# Mutating a nanobody against methionyl-tRNA formyltransferase

Target, a Bacillota methionyl-tRNA formyltransferase (possibly a single domain): MNIEIEPLFTERVDFDTFSKSDLRAVKIVNCEEVPKSSKLLKFTLDDGTNDERIILSGIKEFYRPEELIGKNVIAILNLPPRNMMGMESNGMLLSFECKVDGKEIVKLSFIDDGVIPGSKLY

Starting nanobody: QVQLQESGGGLVQPGGSLRLSCAASGTRIGFYDMGWYRQAPGKERELVASIDFNRFIQYAESVEGRFTISRDNVKNTLYLQMNSLKPEDTAMYYCRDIDTGSWGQGTQVTVSS

Co-folded model of the target and the binder:
């Protein structure tokens, strides 16, 4: 089994820069395929507010929507909004990447079910 | 400083295939919007394909279905797989970090009999 992992950092970051990223626990309340897209899943997220948050992510080849509903993951919430396939995407779900025997492996940042949606990551 | 180095261009017959590579340094391409552009003689550079940090991919209509953009975050390398090449695909191909505006030096693709 040949495992390839991105090398560790070459530059250090200061805490002020790191702390500007609004990293939160979010709960996947719905997940669905995006019509006419071979890559995108549409996530409806509980971010701890009364409003639903929509994030689009190109991880369709790694997950079926039904296996994701109800899971908690880590997201960065304060990236500039992006329009994708006529929809606004607000943030990014964090994932881990490596290669095993030349094949890309992508895993979402699943977290404990006891973490409350909207909780801040430190 | 971002540095982008393209490779994989060459001379190919119509219907053939090439895979372009763009090795990046000074940035981690998985966090940024990356793209392939091309410039034919006497023309302006045009977007061929882009991939953003969320894996959202866009293609120019003229190449959709024939070209595939991808990235390898482990190798910090952007790829363009070009299949079913046509003479009108002949151009200098450039890798771009769209967020910083940085360009590579380009790699020539020539499609002729």
């Amino acid at each position: 089994m040949n495992i390839e992992i991105e090398p560790l950092f070459t530059e250090r970051v200061d805490f002020d820069t790191f702390s500007k990223s609004d990293l939160r626990a979010v709960k996947i309340v719905n997940c669905e395929e995006v019509p006419k897209s071979s890559k995108l899943l549409k996530f409806t997220l509980d971010d701890g507010t009364n409003d639903e948050r929509i994030i689009l992510s190109g991880i369709k080849e790694f997950y079926r929507p039904e296996e994701l509903i109800g899971k908690n993951v880590i997201a960065i919430l304060n990236l500039p909004p992006r329009n994708m396939m006529g929809m606004e995407s607000n943030g990014m779900l964090l994932s881990f990447e490596c290669k095993v025997d030349g094949k890309e492996i992508v895993k979402l940042s699943f977290i404990d079910d006891g973490v409350i949606p909207g909780s801040k990551l430190y | 400083q971002v540095q982008l180095q393209e490779s994989g261009g060459g001379l190919v017959q119509p219907g053939g295939s090439l895979r372009l590579s763009c090795a990046a340094s000074g940035t981690r391409i998985g966090f940024y919007d990356m793209g392939w552009y091309r410039q034919a003689p006497g023309k302006e550079r045009e977007l061929v394909a882009s991939i953003d940090f969320n894996r959202f991919i866009q293609y120019a209509e003229s190449v959709e279905g024939r070209f595939t953009i991808s990235r390898d975050n482990v190798k910090n390398t952007l790829y363009l797989q070009m299949n079913s090449l046509k003479p009108e695909d002949t151009a200098m191909y450039y890798c771009r970090d769209i967020d910083t505006g940085s360009w590579g030096q380009g790699t020539q693709v020539t499609v002729s009999s």

The site spans strands and loops of the target. It includes a hydrophobic patch (Leu40, Leu79, Met84, Met85, Met92), basic residues (Lys39, Arg82, Lys99) and acidic ones (Glu6, Glu97, Glu104). Numbering is sequential along each chain, without an antibody scheme.

Nothing here is measured: all structures and binding effects are model predictions. Each mutant is made from, and compared with, the incumbent, the best design so far. Mutations are always in the binder.

## N54K + R55S

In CDR2, Asn54 lies against target Met84 and forms a backbone hydrogen bond with Gly58. Arg55 rests on target Gly58 and forms salt bridges with Glu97 and Glu104. The binder bearing N54K + R55S is predicted to engage the target less tightly than the incumbent does. Its placement is uncertain, but serine cannot replace those salt bridges, a plausible cost.

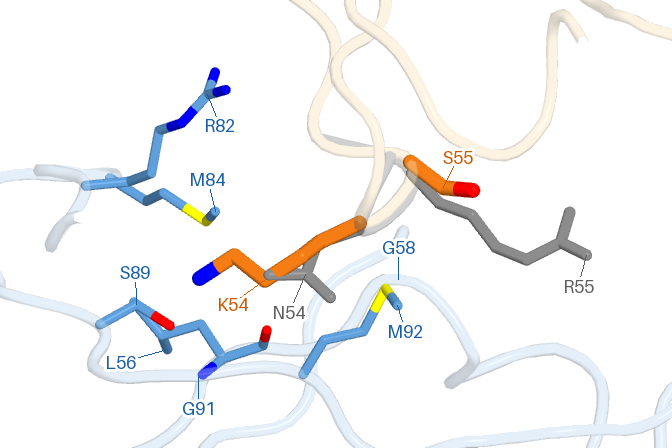
N54K + R55S overlaid on the earlier pose near target Gly58 and Met84, with old side chains gray, new ones orange and target residues blue. Each close-up shows one of several predicted models, with close polar atoms joined by dashes; the discussion ignores those that don't recur across predictions.

## F53S

CDR2 Phe53 sits against target Leu79, Arg82 and Met92. F53S, compared with the incumbent, is predicted to reduce affinity. No reliable pose emerges; serine may be too small to reach these neighbors.

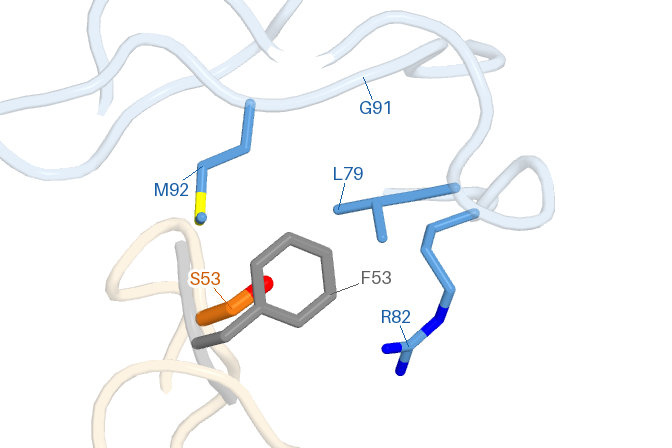
F53S near target Leu79, Arg82 and Met92.

## F53D

The same ring, beside target Arg82, now becomes a carboxylate. The model estimates that F53D diminishes binding, and leaves the pose unresolved. A charge could suit Arg82 yet be poorly tolerated beside target Leu79 and Met92.

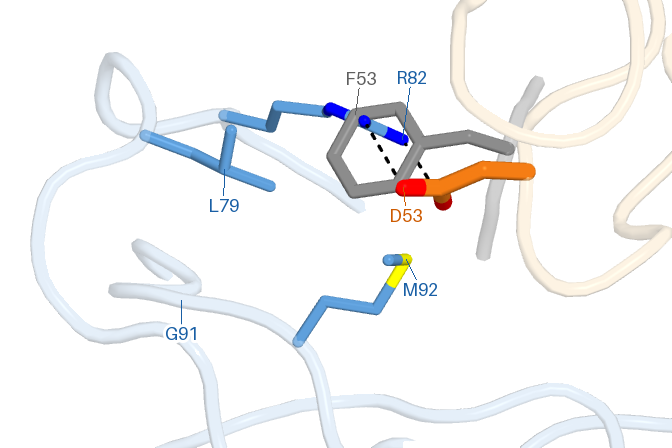
F53D near target Leu79, Arg82 and Met92.

## D33T + R55G

CDR1 Asp33 pairs with target Arg82, and Arg55 with target Glu97 and Glu104. We would call D33T + R55G a predicted loser for binding. The mutant cannot be placed with confidence. Both mutations remove a paired charge, so either could be responsible.

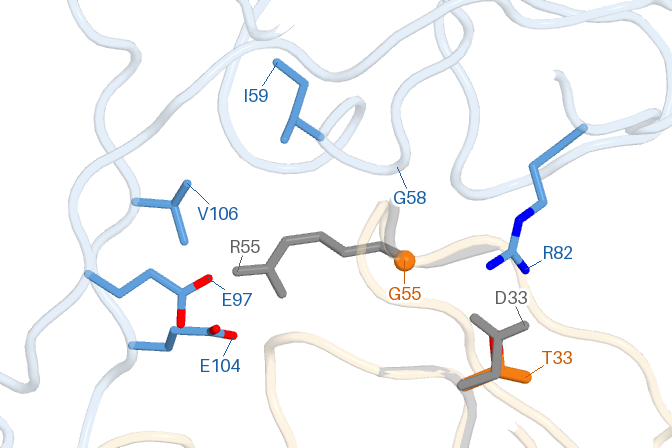
D33T + R55G overlaid on the earlier pose near target Arg82, Glu97 and Glu104.

## R55H

Here Arg55, partner of target Glu97 and Glu104, changes alone. Judged against the incumbent, R55H confers diminished predicted binding, with no dependable pose. Histidine is shorter and mostly uncharged, suggesting that arginine's reach and charge matter.

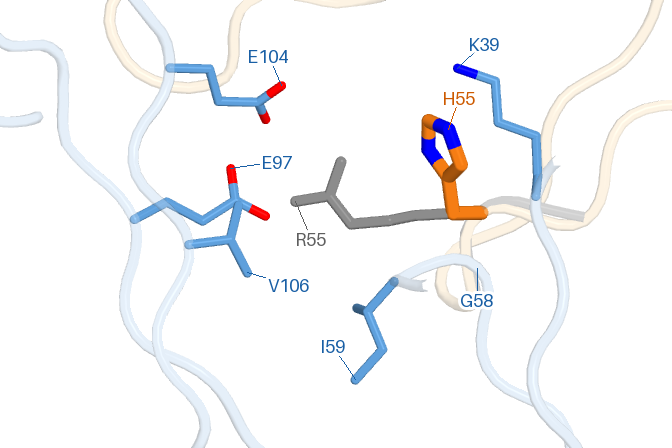
R55H overlaid on the earlier pose near target Glu97 and Glu104.

## D33E + F53N

Asp33 and Phe53 both contact target Arg82, and the ring also touches Leu79 and Met92. With D33E + F53N in place, the binder far outperforms the incumbent in predicted binding and replaces it. Glu33 keeps the salt bridge, while Asn53 hydrogen-bonds to target Arg82 and still touches Met92. A neutral amide may suit this partly polar spot better than serine or aspartate, although the longer acid at 33 could also explain the gain.

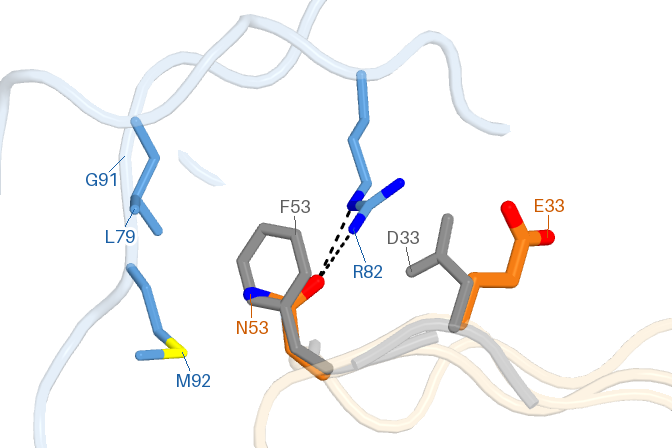
D33E + F53N near target Arg82 and Met92.

## D52G + F56W

In CDR2, Asp52 grazes target Arg82 and Met84, while Phe56 nestles against Leu40, Met84 and Met85. The binder bearing D52G + F56W is expected to engage the target far less tightly than the incumbent does. With no trustworthy pose, the cause is open: tryptophan may be too bulky, or glycine may loosen the loop.

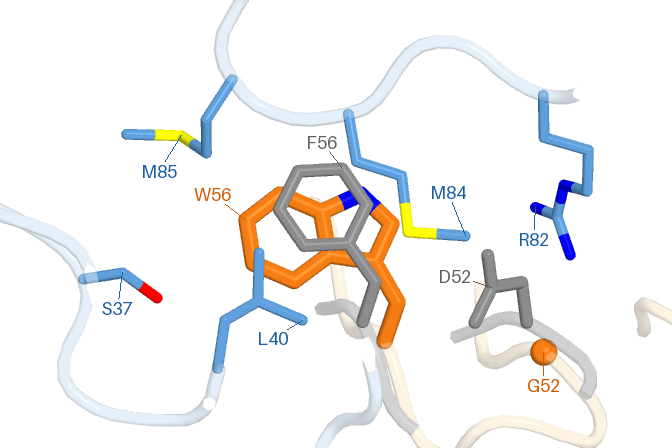
D52G + F56W near target Leu40, Arg82, Met84 and Met85.

## D52N + F56Y

The same positions, at the edge of target Arg82 and on the Leu40–Met84–Met85 patch, take closer analogs. D52N + F56Y is predicted to enhance affinity and becomes the incumbent. Tyr56 preserves the packing and adds a hydrogen bond to the target Met85 backbone. Asn52 remains peripheral, and binder Phe31 now meets target Met92. The added hydroxyl is a plausible contributor, but it is not tested alone.

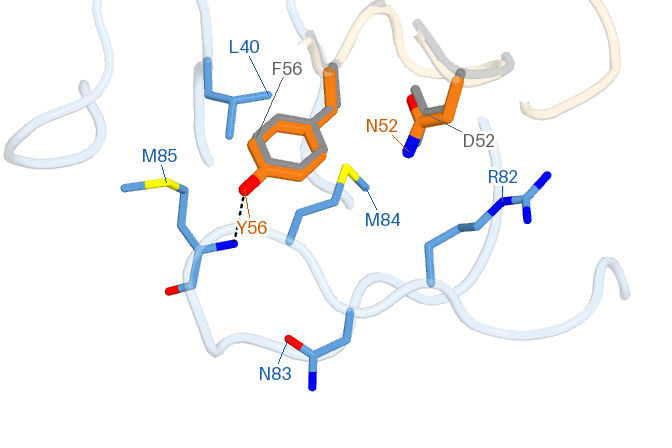
D52N + F56Y near target Leu40, Arg82, Met84 and Met85.

## E33L + N52Y

Glu33 forms a salt bridge with target Arg82, which Asn52 only brushes, along with Met84. The model estimates that E33L + N52Y greatly diminishes binding. The pose is undetermined; leucine cannot pair with arginine, and tyrosine may crowd the interface.

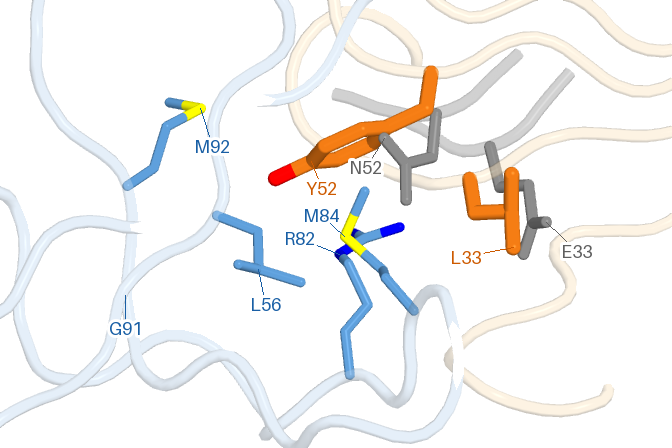
E33L + N52Y near target Arg82 and Met84.

## N53F + R55F

Asn53 contacts target Arg82 and Met92, and Arg55 bridges Glu97 and Glu104. We would call N53F + R55F a heavy loser in predicted binding. No convincing pose results. Phenylalanines can supply neither the hydrogen bond nor the salt bridges, which probably explains the drop.

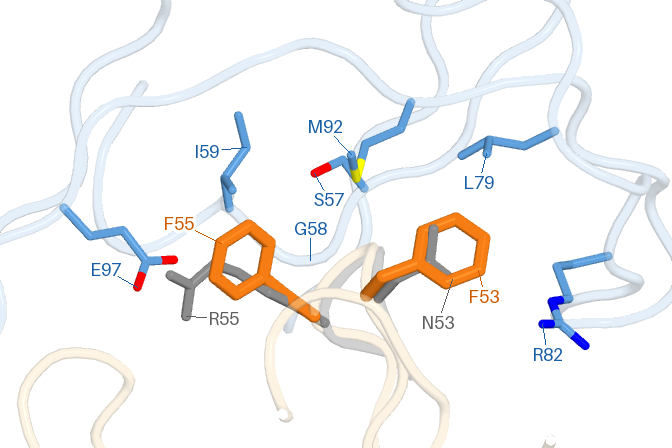
N53F + R55F near target Arg82, Met92 and Glu97.

## I57E

CDR2 Ile57 leans on target Lys39. Judged against the incumbent, I57E confers improved predicted binding and is carried forward. Glu57 keeps that contact and adds a salt bridge. Lysine offers a hydrocarbon stem and a charged tip, and glutamate appears to use both.

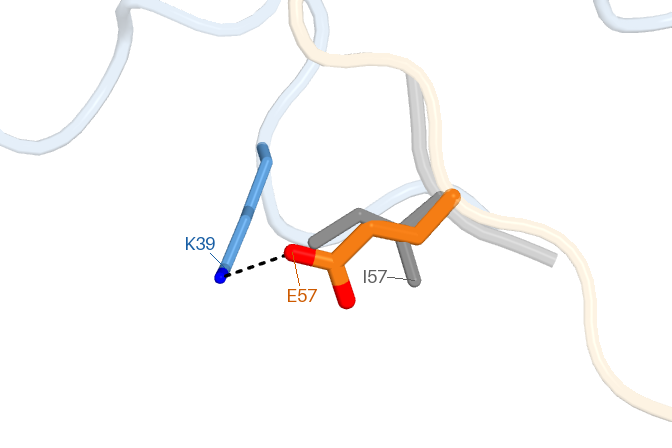
I57E beside target Lys39.

## E57D + D99Y

Glu57 pairs with target Lys39, and the binder's CDR3 Asp99 with target Arg82. With E57D + D99Y in place, the binder is predicted to underperform the incumbent by a wide margin. Asp57 retains its contacts, but Tyr99 finds no stable partner and binder Phe31 leaves target Met92. The lost salt bridge at 99 is the likelier cause.

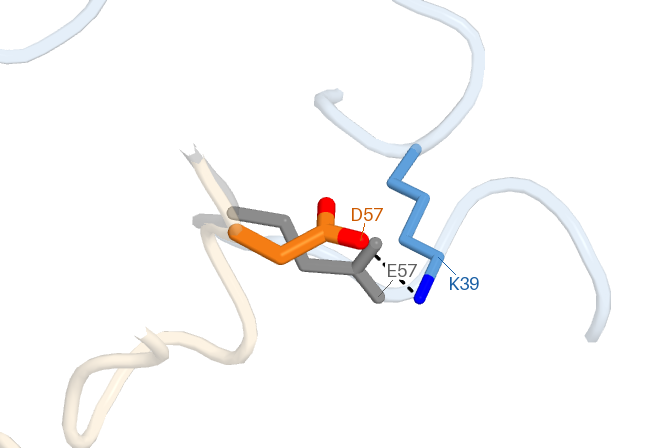
E57D beside target Lys39.

## R55S + D99N

Binder Arg55 pairs with target Glu97 and Glu104, and binder Asp99 with target Arg82. The binder bearing R55S + D99N is predicted to engage the target much less tightly than the incumbent does. Its position is unresolved. Two paired charges disappear together, and their costs cannot be separated.

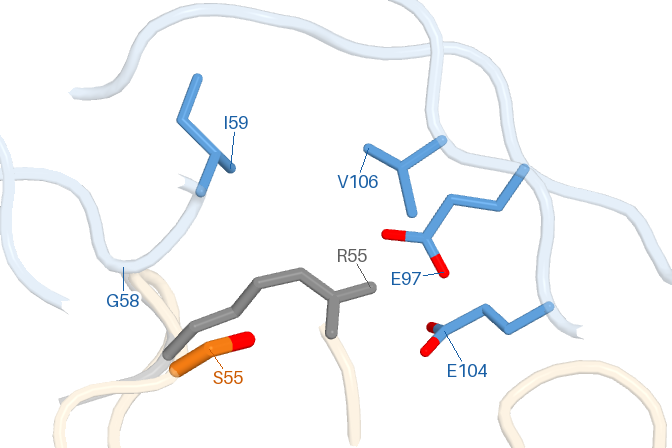
R55S overlaid on the earlier pose near target Glu97 and Glu104.

## Y56E

Tyr56 covers target Leu40, Met84 and Met85 and hydrogen-bonds to the Met85 backbone. Y56E is predicted to reduce affinity sharply. Glu56 retains only target Leu40. Binder Asn54 rearranges around target Gly58 and Leu40, Asn53 leaves target Met92, and Glu33 loses its salt bridge to target Arg82. The ring therefore seems to help seat neighboring residues as well as cover a hydrophobic surface.

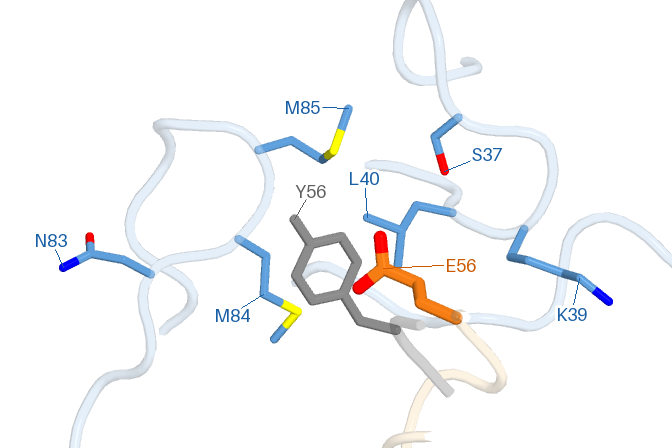
Y56E near target Leu40, Met84 and Met85.

## N52D + N53F

Asn52 skims target Arg82 and Met84, while Asn53 hydrogen-bonds to Arg82 and touches Met92. The model estimates that restoring both starting residues greatly diminishes binding. Asp52 stays peripheral, Phe53 regains its original packing, and binder Asn54 bonds to the target Gly91 backbone. These contacts apparently do not offset losing the hydrogen bond from 53 and binder Phe31's contact with target Met92.

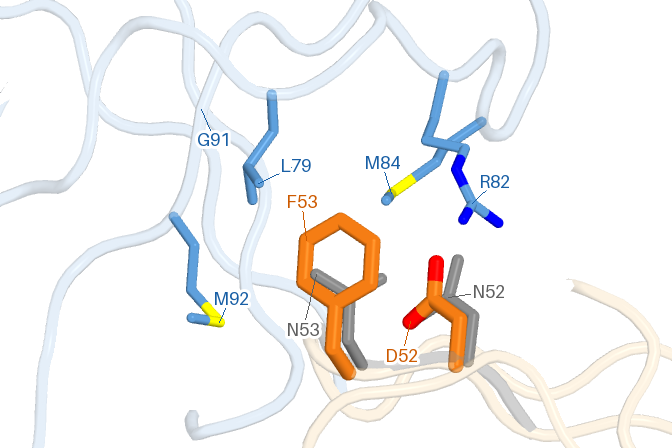
N52D + N53F near target Leu79, Arg82 and Met92.

## F31L + N53Y

CDR1 Phe31 and Asn53 both touch target Met92, and Asn53 also bonds to Arg82. We would call F31L + N53Y a heavy loser in predicted binding. Leu31 makes no lasting contact, and Tyr53 lies against target Arg82 and Met92 without the hydrogen bond. Either loss could matter.

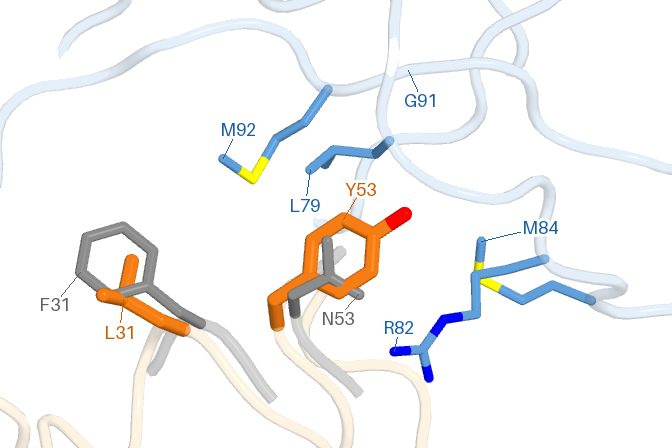
F31L + N53Y near target Arg82 and Met92.

## E33D + N53Y

Glu33 and Asn53 hold target Arg82 through a salt bridge and a hydrogen bond. Judged against the incumbent, E33D + N53Y confers greatly diminished predicted binding. Asp33 keeps the bridge. Tyr53 contacts target Leu79, Arg82 and Met92 and bonds to the Pro80 backbone, while binder Asn54 gains target Gly91 and Met92. More contacts need not be better: as with the other rings introduced at 53, the hydrogen bond to target Arg82 is absent, and it may matter more.

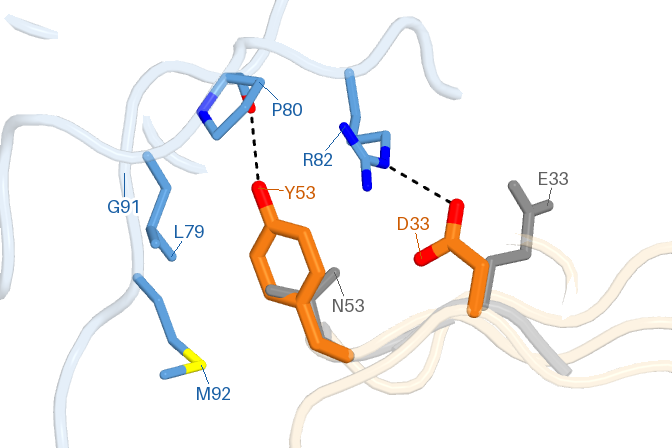
E33D + N53Y near target Pro80, Arg82 and Met92.

## R28K + N54T

CDR1 Arg28 lies along target Glu6 and forms a salt bridge with it; Asn54 contacts target Gly58 and Met84. With R28K + N54T in place, the binder is predicted to underperform the incumbent. Lys28 keeps the bridge but not the packing. Thr54 keeps the backbone bond and trades target Met84 for Ser57 and Met92. Binder Asn52 settles against target Arg82, but Tyr56 loses its bond to target Met85. Either mutation could account for the decline.

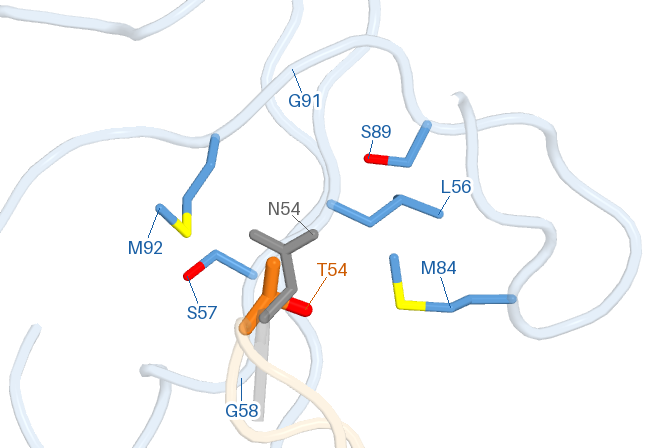
N54T near target Ser57, Gly58, Met84 and Met92.

## R28K + N52D

Arg28 engages target Glu6, and Asn52 lightly touches target Arg82 and Met84. The binder bearing R28K + N52D is expected to engage the target less tightly than the incumbent does. Lys28 again keeps only its salt bridge, while Asp52 gains packing and a salt bridge with target Arg82. The contacts do not readily explain this result, though the lost packing at 28 may contribute.

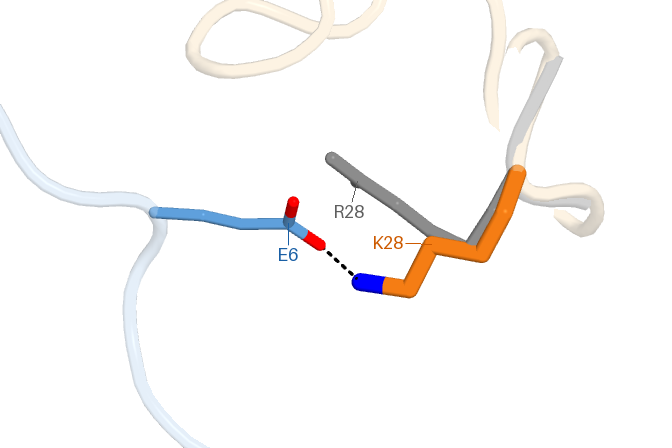
R28K beside target Glu6.

## The final design

The best design carries D33E + D52N + F53N + F56Y + I57E. It has a confidently modelled interface and is predicted to bind far better than the starting nanobody.

Final sequence: QVQLQESGGGLVQPGGSLRLSCAASGTRIGFYEMGWYRQAPGKERELVASINNNRYEQYAESVEGRFTISRDNVKNTLYLQMNSLKPEDTAMYYCRDIDTGSWGQGTQVTVSS

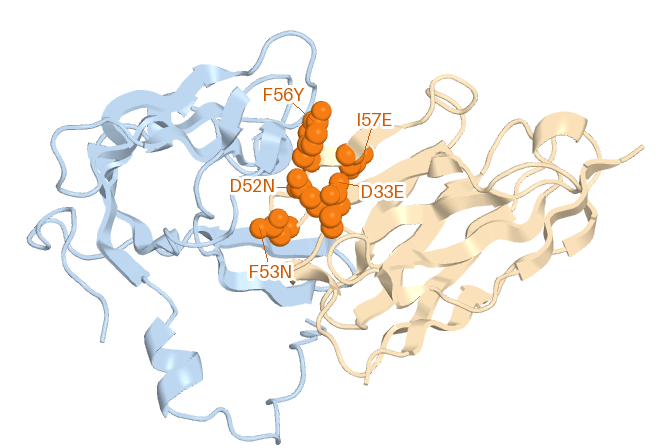
The final complex, with the target pale blue, the binder pale orange and side chains that differ from the start as orange spheres.

## What the target wants

The predictions favor surrounding target Arg82 with binder acids at 33 and 99 and a neutral amide at 53, with Glu33 and Asn53 supported as a pair. They also favor binder Arg55 facing target Glu97 and Glu104, Tyr56 on the Leu40–Met84–Met85 patch, and Glu57 against target Lys39. Binder Arg28, Phe31, Asn52 and Asn54 are worth keeping, though none is tested alone. Framework residues 72–75 also meet the target but remain unvaried, including binder Lys75, which sits near the like charge of target Lys99.

The same predictions argue against replacing Arg55, removing the acids at 33 or 99, placing an acid at 56, or exchanging Asn53 for an aromatic ring. An added salt bridge or a larger set of contacts does not by itself guarantee better predicted binding.